The surface this nanobody covers, on an OmpR family DNA-binding response regulator from Actinomycetes, is made of a helix near the N-terminus, a nearby loop and the start of the helix that follows that loop. It mixes hydrophobic side chains with charges of both signs. All structures and outcomes here are computed from a structural model, so treat them as plausible predictions that nobody has checked by measurement.

Target: MTQNDAPRTAVVIEDDADIRFLLEATLAQAGFAVHSAGTGVEGVELVRVNQPLVTTLDISLPDIDGFEVARRLRTFSSTYLVMLTGRAEEIDTLLGLDAGADDYVTKPFRPRELRARIEAMLRRPRTLATPASTSPALAASSSSAPEAGQSPPSPVQAPNRVLTHRGLRLDVDARTVELDGSPIRLTRSEFDLLAALLASPNRVVSKNELVRRLWGEDYSTGVEVADADRRTVEVHLANLRRKLGEDASSPRFIETVRGVGYRLTPAR

Starting nanobody: EVQLVESGGGLVQPGRSLTLSCAASGFTIDDLSLGWYRQAPGKQRELVAAILYSKIKYADSVKGRFTISRDNAKNSIYLQMNSLRPEDTALYYCAAYTSAEDEPYWGQGTQVTVSS

Predicted complex (target, then binder):
Amino acid sequence: MTQNDAPRTAVVIEDDADIRFLLEATLAQAGFAVHSAGTGVEGVELVRVNQPLVTTLDISLPDIDGFEVARRLRTFSSTYLVMLTGRAEEIDTLLGLDAGADDYVTKPFRPRELRARIEAMLRRPRTLATPASTSPALAASSSSAPEAGQSPPSPVQAPNRVLTHRGLRLDVDARTVELDGSPIRLTRSEFDLLAALLASPNRVVSKNELVRRLWGEDYSTGVEVADADRRTVEVHLANLRRKLGEDASSPRFIETVRGVGYRLTPAR
Amino acid sequence: EVQLVESGGGLVQPGRSLTLSCAASGFTIDDLSLGWYRQAPGKQRELVAAILYSKIKYADSVKGRFTISRDNAKNSIYLQMNSLRPEDTALYYCAAYTSAEDEPYWGQGTQVTVSS
Repeated sequence: MTQNDAPRTAVVIEDDADIRFLLEATLAQAGFAVHSAGTGVEGVELVRVNQPLVTTLDISLPDIDGFEVARRLRTFSSTYLVMLTGRAEEIDTLLGLDAGADDYVTKPFRPRELRARIEAMLRRPRTLATPASTSPALAASSSSAPEAGQSPPSPVQAPNRVLTHRGLRLDVDARTVELDGSPIRLTRSEFDLLAALLASPNRVVSKNELVRRLWGEDYSTGVEVADADRRTVEVHLANLRRKLGEDASSPRFIETVRGVGYRLTPAR
Repeated sequence: EVQLVESGGGLVQPGRSLTLSCAASGFTIDDLSLGWYRQAPGKQRELVAAILYSKIKYADSVKGRFTISRDNAKNSIYLQMNSLRPEDTALYYCAAYTSAEDEPYWGQGTQVTVSS
């Protein structure tokens, strides 16, 4: 048997049959076996039974709202959760209610855009939180990235990369996070952003770079990072900070550099 | 300019076959949800078939009789209609969705009439 070659499963929770068809086709094109539901209650059961890698979830459902679905899912599943919303301003509301989603996509959206996000998620273990291994697309970023010198020590079997900062401990391979010895549960996107910041000590990581780390340079039809995508990163970081217990006026771990991006606070 | 042009409609006897074509110009169809819709007199427009990538959906009333296909090189989609029935009589439209929930681009339609 081959590990990591297991069939990839996705669940679509969407009541509009045309949108459901589009989502099914898009995820199938990305290599998933897709199961879909037209109601929230049915969708929760599909996620429980199939344990999908990716779930798309419409906010507007006929029985229970997508917010409640996301909350239920997070009691038992770490699926990569993409919530679909009809309005960009709804994203701020969803964040204030801590829906637990990894990504938010506004409608209308193009199938190519969604596919690119999903494909970038599939590539994450090789491109996120691995500063010593630079893909050509990531190496083309204009940041004066430090040398690729955060190589793990030799002899490396690379299984136990642990990043630490001021009581925060992130294990890249186990995908766990602890704060002062206590585990913290993060969504996949929150984890990946934290790992990217922890892997980039002593420099500011721009919002554009964080977008590219989550979704890659080819997730959209252009190479430019959209304002909506930068807002999504801001949203994930706000949720991350809240889960870390950050004081907005005196951050312990992550500080905002207005107009530029984010960086780790100094080590003591 | 975005344009969809249907062709291939006509008068045909029940039980016979007909192939509709829809040629797109002003955009490529490769990553778009594409479909055939029909509207009979006095009725609402209804989906007949849709295709995106390799995934296809048919209305129940046409399953097993109609086949949608796509030729990306010719930037066209087709509807092969077999075993035609009088209730298939309608104006058939090609539609292309460039984004989810956006209004699709519609063609002008091609008439299919099935009568003896």

Numbering runs sequentially along each chain, without an antibody scheme. On the target, the site spans Asp18 to Gln29 and Lys107 to Arg115.

The first mutant, Tyr53→Ile/Thr98→Ile, comes out behind the starting design in the prediction. The binder's Tyr53, in CDR2, lies against target Ala25, Thr26, Gln29 and Arg115 and hydrogen-bonds to that arginine, while Thr98 in CDR3 only grazes target Arg110 and Pro111. The mutant cannot be placed reliably. Losing the tyrosine's ring and hydroxyl is a plausible cause, but the effects of the two edits cannot be separated.

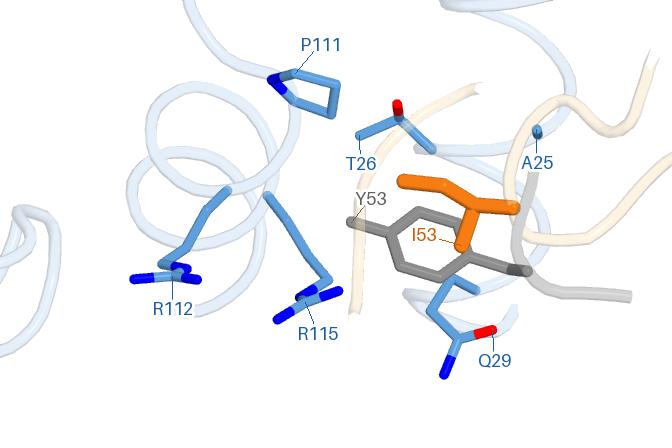
Tyr53→Ile laid onto the earlier pose, with the old side chain gray, the new one orange and target residues, including Ala25, Thr26, Gln29 and Arg115, blue. Each close-up shows one of several predicted models, with close polar atoms joined by dashes; the description keeps to bonds found in a majority of the models.

Ser33→Ile, in CDR1, is expected to help, and it becomes the running best. Serine hardly reaches target Phe21, whereas isoleucine rests against target Leu22. A larger, nonpolar side chain probably suits this hydrophobic face of the helix better than a small hydroxyl does.

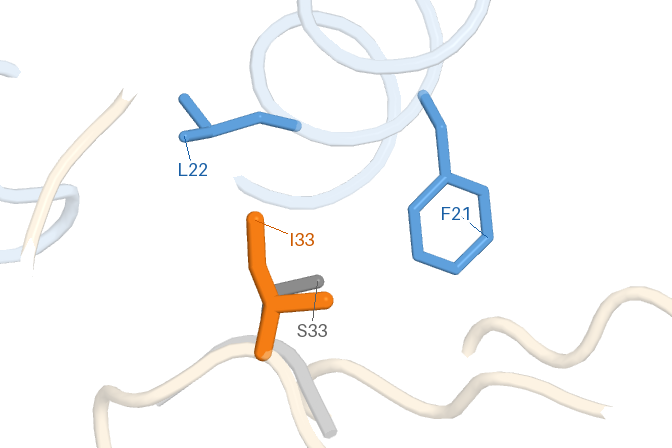
Ser33→Ile beside target Phe21 and Leu22.

Asp31→Leu, also in CDR1, falls far behind in the prediction. The aspartate sits against target Arg112 and forms salt bridges with it and with Arg115. Leucine is similar in size but has no charge to offer them, which may be why no dependable pose emerges.

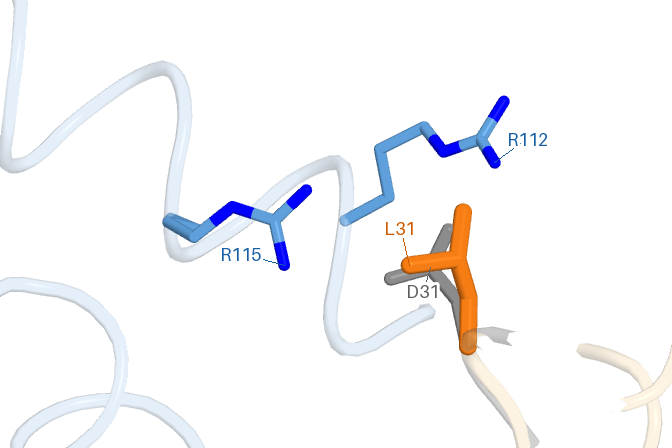
Asp31→Leu overlaid on the earlier pose, with target Arg112 and Arg115.

With Thr98→Trp, the design comes out ahead in the prediction, and the edit is carried forward alongside Ile33. Where threonine just brushes Arg110 in the target's loop, tryptophan lies against it. A broad aromatic ring is a good partner for arginine, so the added contact likely explains the gain.

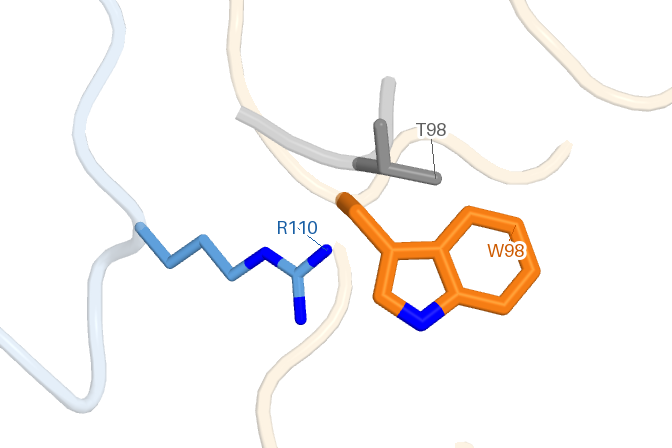
Thr98→Trp next to target Arg110.

Asp31→Thr is expected to hurt badly. In the running best, the aspartate contacts target Arg112 and pairs its charge with Arg115; with threonine, the model finds no trustworthy pose. Threonine can hydrogen-bond but is neutral, suggesting that polarity alone is not enough here.

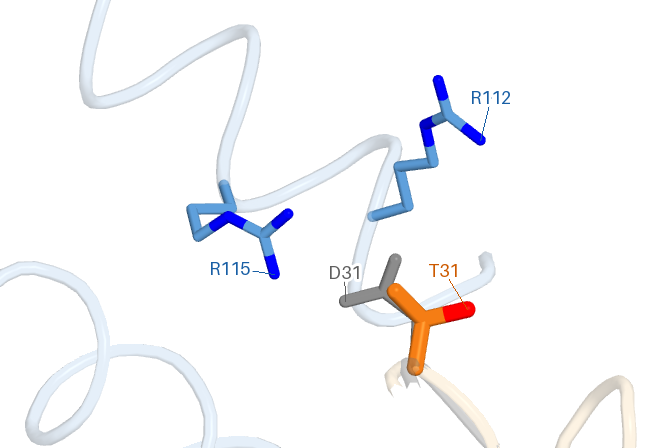
Asp31→Thr placed on the earlier pose, near target Arg112 and Arg115.

The prediction puts Asp31→Gln/Leu52→Val far behind the running best. Besides removing the charge facing target Arg115, this mutant shortens a CDR2 leucine that nestles among target Phe21, Leu22, Ala25 and Pro111. Valine may not reach far enough into that patch, but the pose is uncertain and either edit could be responsible.

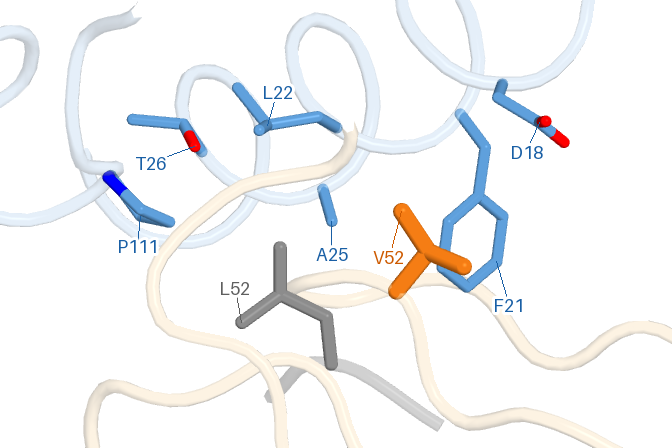
Leu52→Val laid onto the earlier pose, among target residues including Phe21, Leu22, Ala25 and Pro111.

Trp98→Met comes out behind in the prediction. Both side chains lean on target Arg110, so simply making that contact does not account for the difference. A thin, flexible methionine presumably covers the arginine less well than a flat, rigid ring.

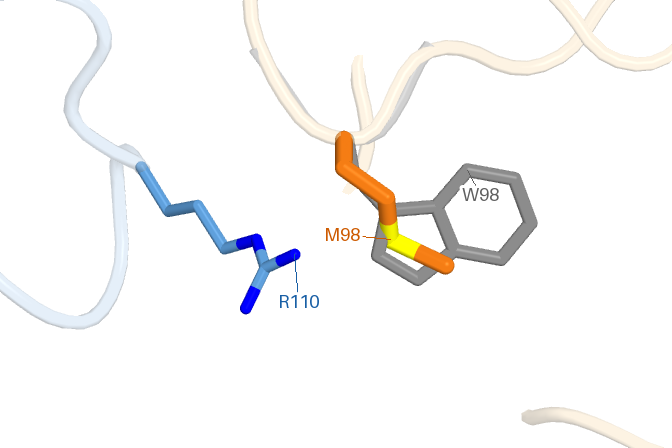
Trp98→Met with target Arg110.

For Asp31→Ser, the expected harm is large. The mutant has no reliable placement, and serine cannot reproduce the aspartate's salt bridge to target Arg115. Since a small side chain fares as poorly as leucine and threonine, the missing charge is a likelier explanation than crowding.

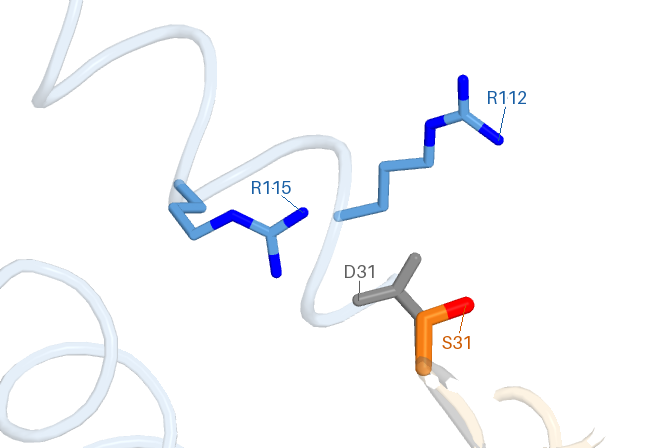
Asp31→Ser superimposed on the earlier pose, beside target Arg112 and Arg115.

Trp98→Glu comes out about level in the prediction, so tryptophan stays. Glutamate keeps the contact with target Arg110 and adds a salt bridge to it. The pose also shifts: binder Tyr53 gains packing against target Arg115 and binder Glu101 against target Pro108, while binder Ala100 leaves target Asp18. Charge pairing seems able to stand in for the ring, though the rearrangement blurs the comparison.

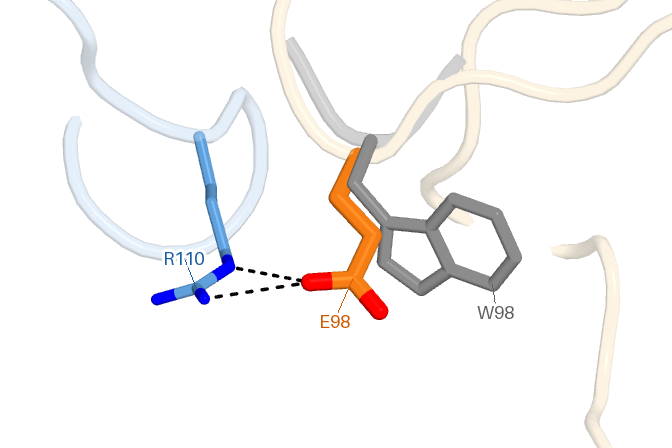
Trp98→Glu alongside target Arg110.

Asp31→Met/Leu52→Arg is expected to hurt severely, and the model cannot settle on a pose. Methionine gives up the salt bridge to target Arg115, while arginine brings a positive charge to where leucine meets target Phe21, Leu22, Ala25 and Pro111. Both changes look chemically unfavorable, and their shares of the loss are unknown.

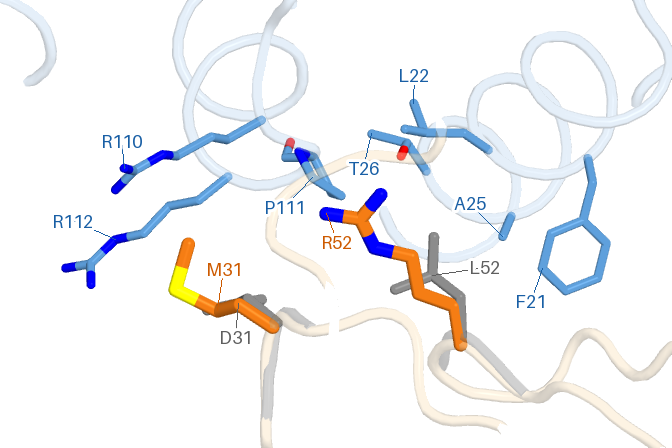
Asp31→Met/Leu52→Arg laid onto the earlier pose, with target residues including Phe21, Leu22, Pro111 and Arg112.

Lys57→Tyr, in CDR2, lands behind the running best in the prediction. Lysine both lies along target Phe21 and forms a salt bridge with target Asp18. Tyrosine keeps the Phe21 contact in a shifted pose but loses the bridge, which is probably what costs it.

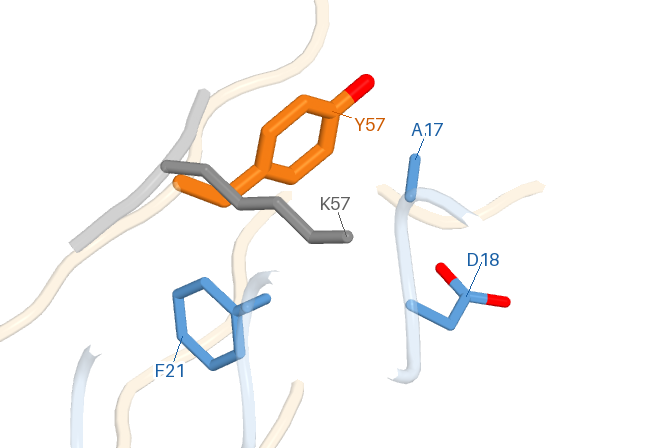
Lys57→Tyr near target Ala17, Asp18 and Phe21.

Ile56→Pro/Ala100→Val comes out ahead in the prediction, and both edits join the running best. Position 56 in CDR2 only skims target Phe21 with either residue, and position 100 in CDR3 rests on target Asp18 before and after. The pose moves, with binder Glu101 trading its packing on target Lys107 for Pro108. These contacts do not reveal which edit matters.

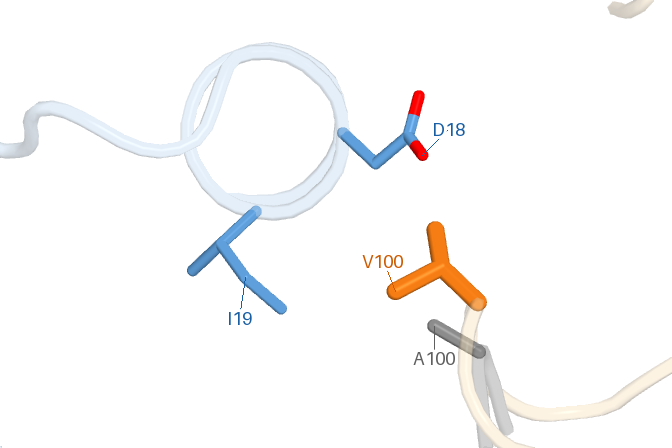
Ala100→Val with the old binder laid onto the new pose, beside target Asp18 and Ile19.

Val100→Ala is expected to make little difference, and valine is retained. Valine contacts target Asp18, whereas the restored alanine only lightly touches target Ile19 and Leu22. Because this mutant keeps Pro56 and holds its ground, the proline is the likelier source of the preceding gain. It may restrict the CDR2 backbone in a useful way, though the contacts cannot show that.

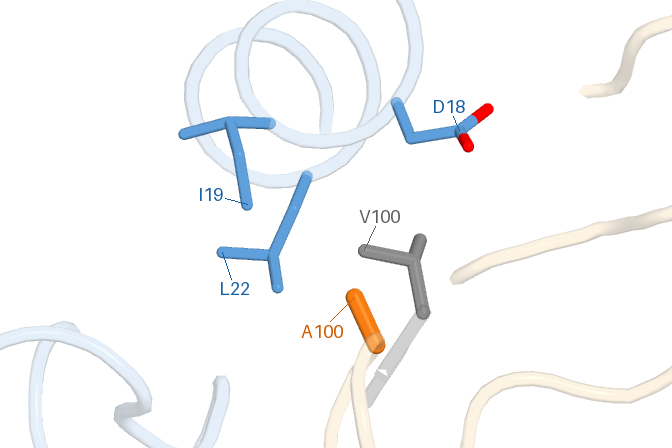
Val100→Ala with target Asp18, Ile19 and Leu22.

Leu52→Ile drops far behind in the prediction. Leucine fits among target Phe21, Leu22, Ala25 and Pro111, yet its isomer yields no credible pose. Isoleucine is just as large and similarly hydrophobic but branches closer to the backbone, so this patch appears to select for shape.

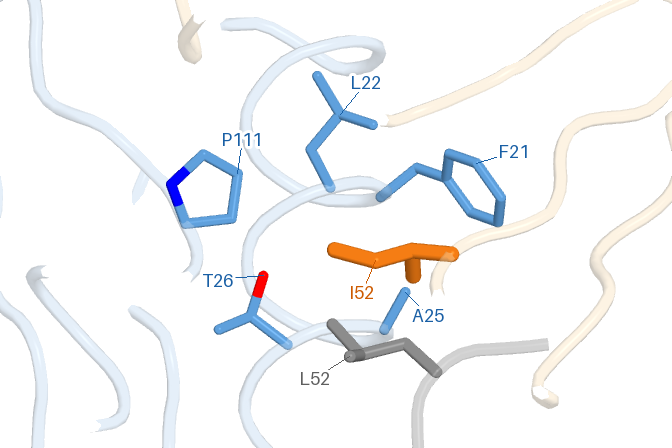
Leu52→Ile amid target Phe21, Leu22, Ala25, Thr26 and Pro111.

Tyr97→Lys, in CDR3, is expected to help and is kept. Neither side chain makes a consistent contact with the target, so the interface offers no direct explanation. An effect on the loop's conformation is possible.

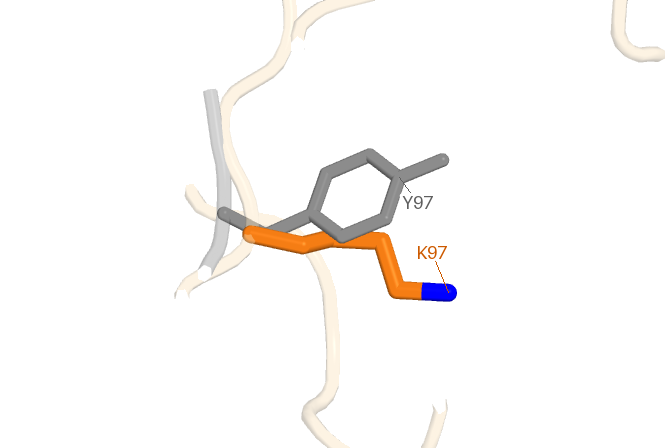
Tyr97→Lys, with no target residue close enough to be drawn.

The best design overall carries Ser33→Ile/Ile56→Pro/Tyr97→Lys/Thr98→Trp/Ala100→Val and comes out far ahead of the start in the prediction, with a confidently modelled interface.

Its sequence: EVQLVESGGGLVQPGRSLTLSCAASGFTIDDLILGWYRQAPGKQRELVAAILYSKPKYADSVKGRFTISRDNAKNSIYLQMNSLRPEDTALYYCAAKWSVEDEPYWGQGTQVTVSS

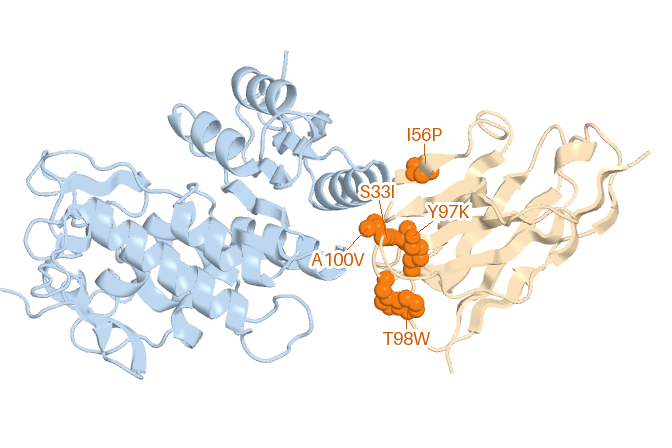
The whole final complex, with the target pale blue, the binder pale orange and the side chains that differ from the start shown as orange spheres.

Against this target, the predictions favor a closely fitted hydrophobic center with complementary charges around it. At the center, the binder wants leucine at 52, facing target Phe21, Leu22, Ala25 and Pro111. Binder Tyr53 extends that footprint and hydrogen-bonds to target Arg115, though it is never changed on its own. Isoleucine is preferred to serine at binder position 33, even if its contact with target Leu22 is not prominent in the final model.

Around the center, the predictions favor aspartate at binder position 31 for target Arg112 and Arg115, and lysine at 57 for target Asp18. Binder Lys55 also pairs with target Glu24 in the final model but is untested. Opposite target Arg110, binder position 98 does about equally well with tryptophan or glutamate. The binder's Lys97, and probably its Pro56, seem to help indirectly, while its position 100 accepts alanine or valine.

The changes to avoid most, as far as the predictions go, are a neutral residue at binder position 31 and a reshaped side chain at 52, even one as conservative as isoleucine. Tyrosine in place of Lys57 and methionine in place of Trp98 are also expected to hurt, though less severely.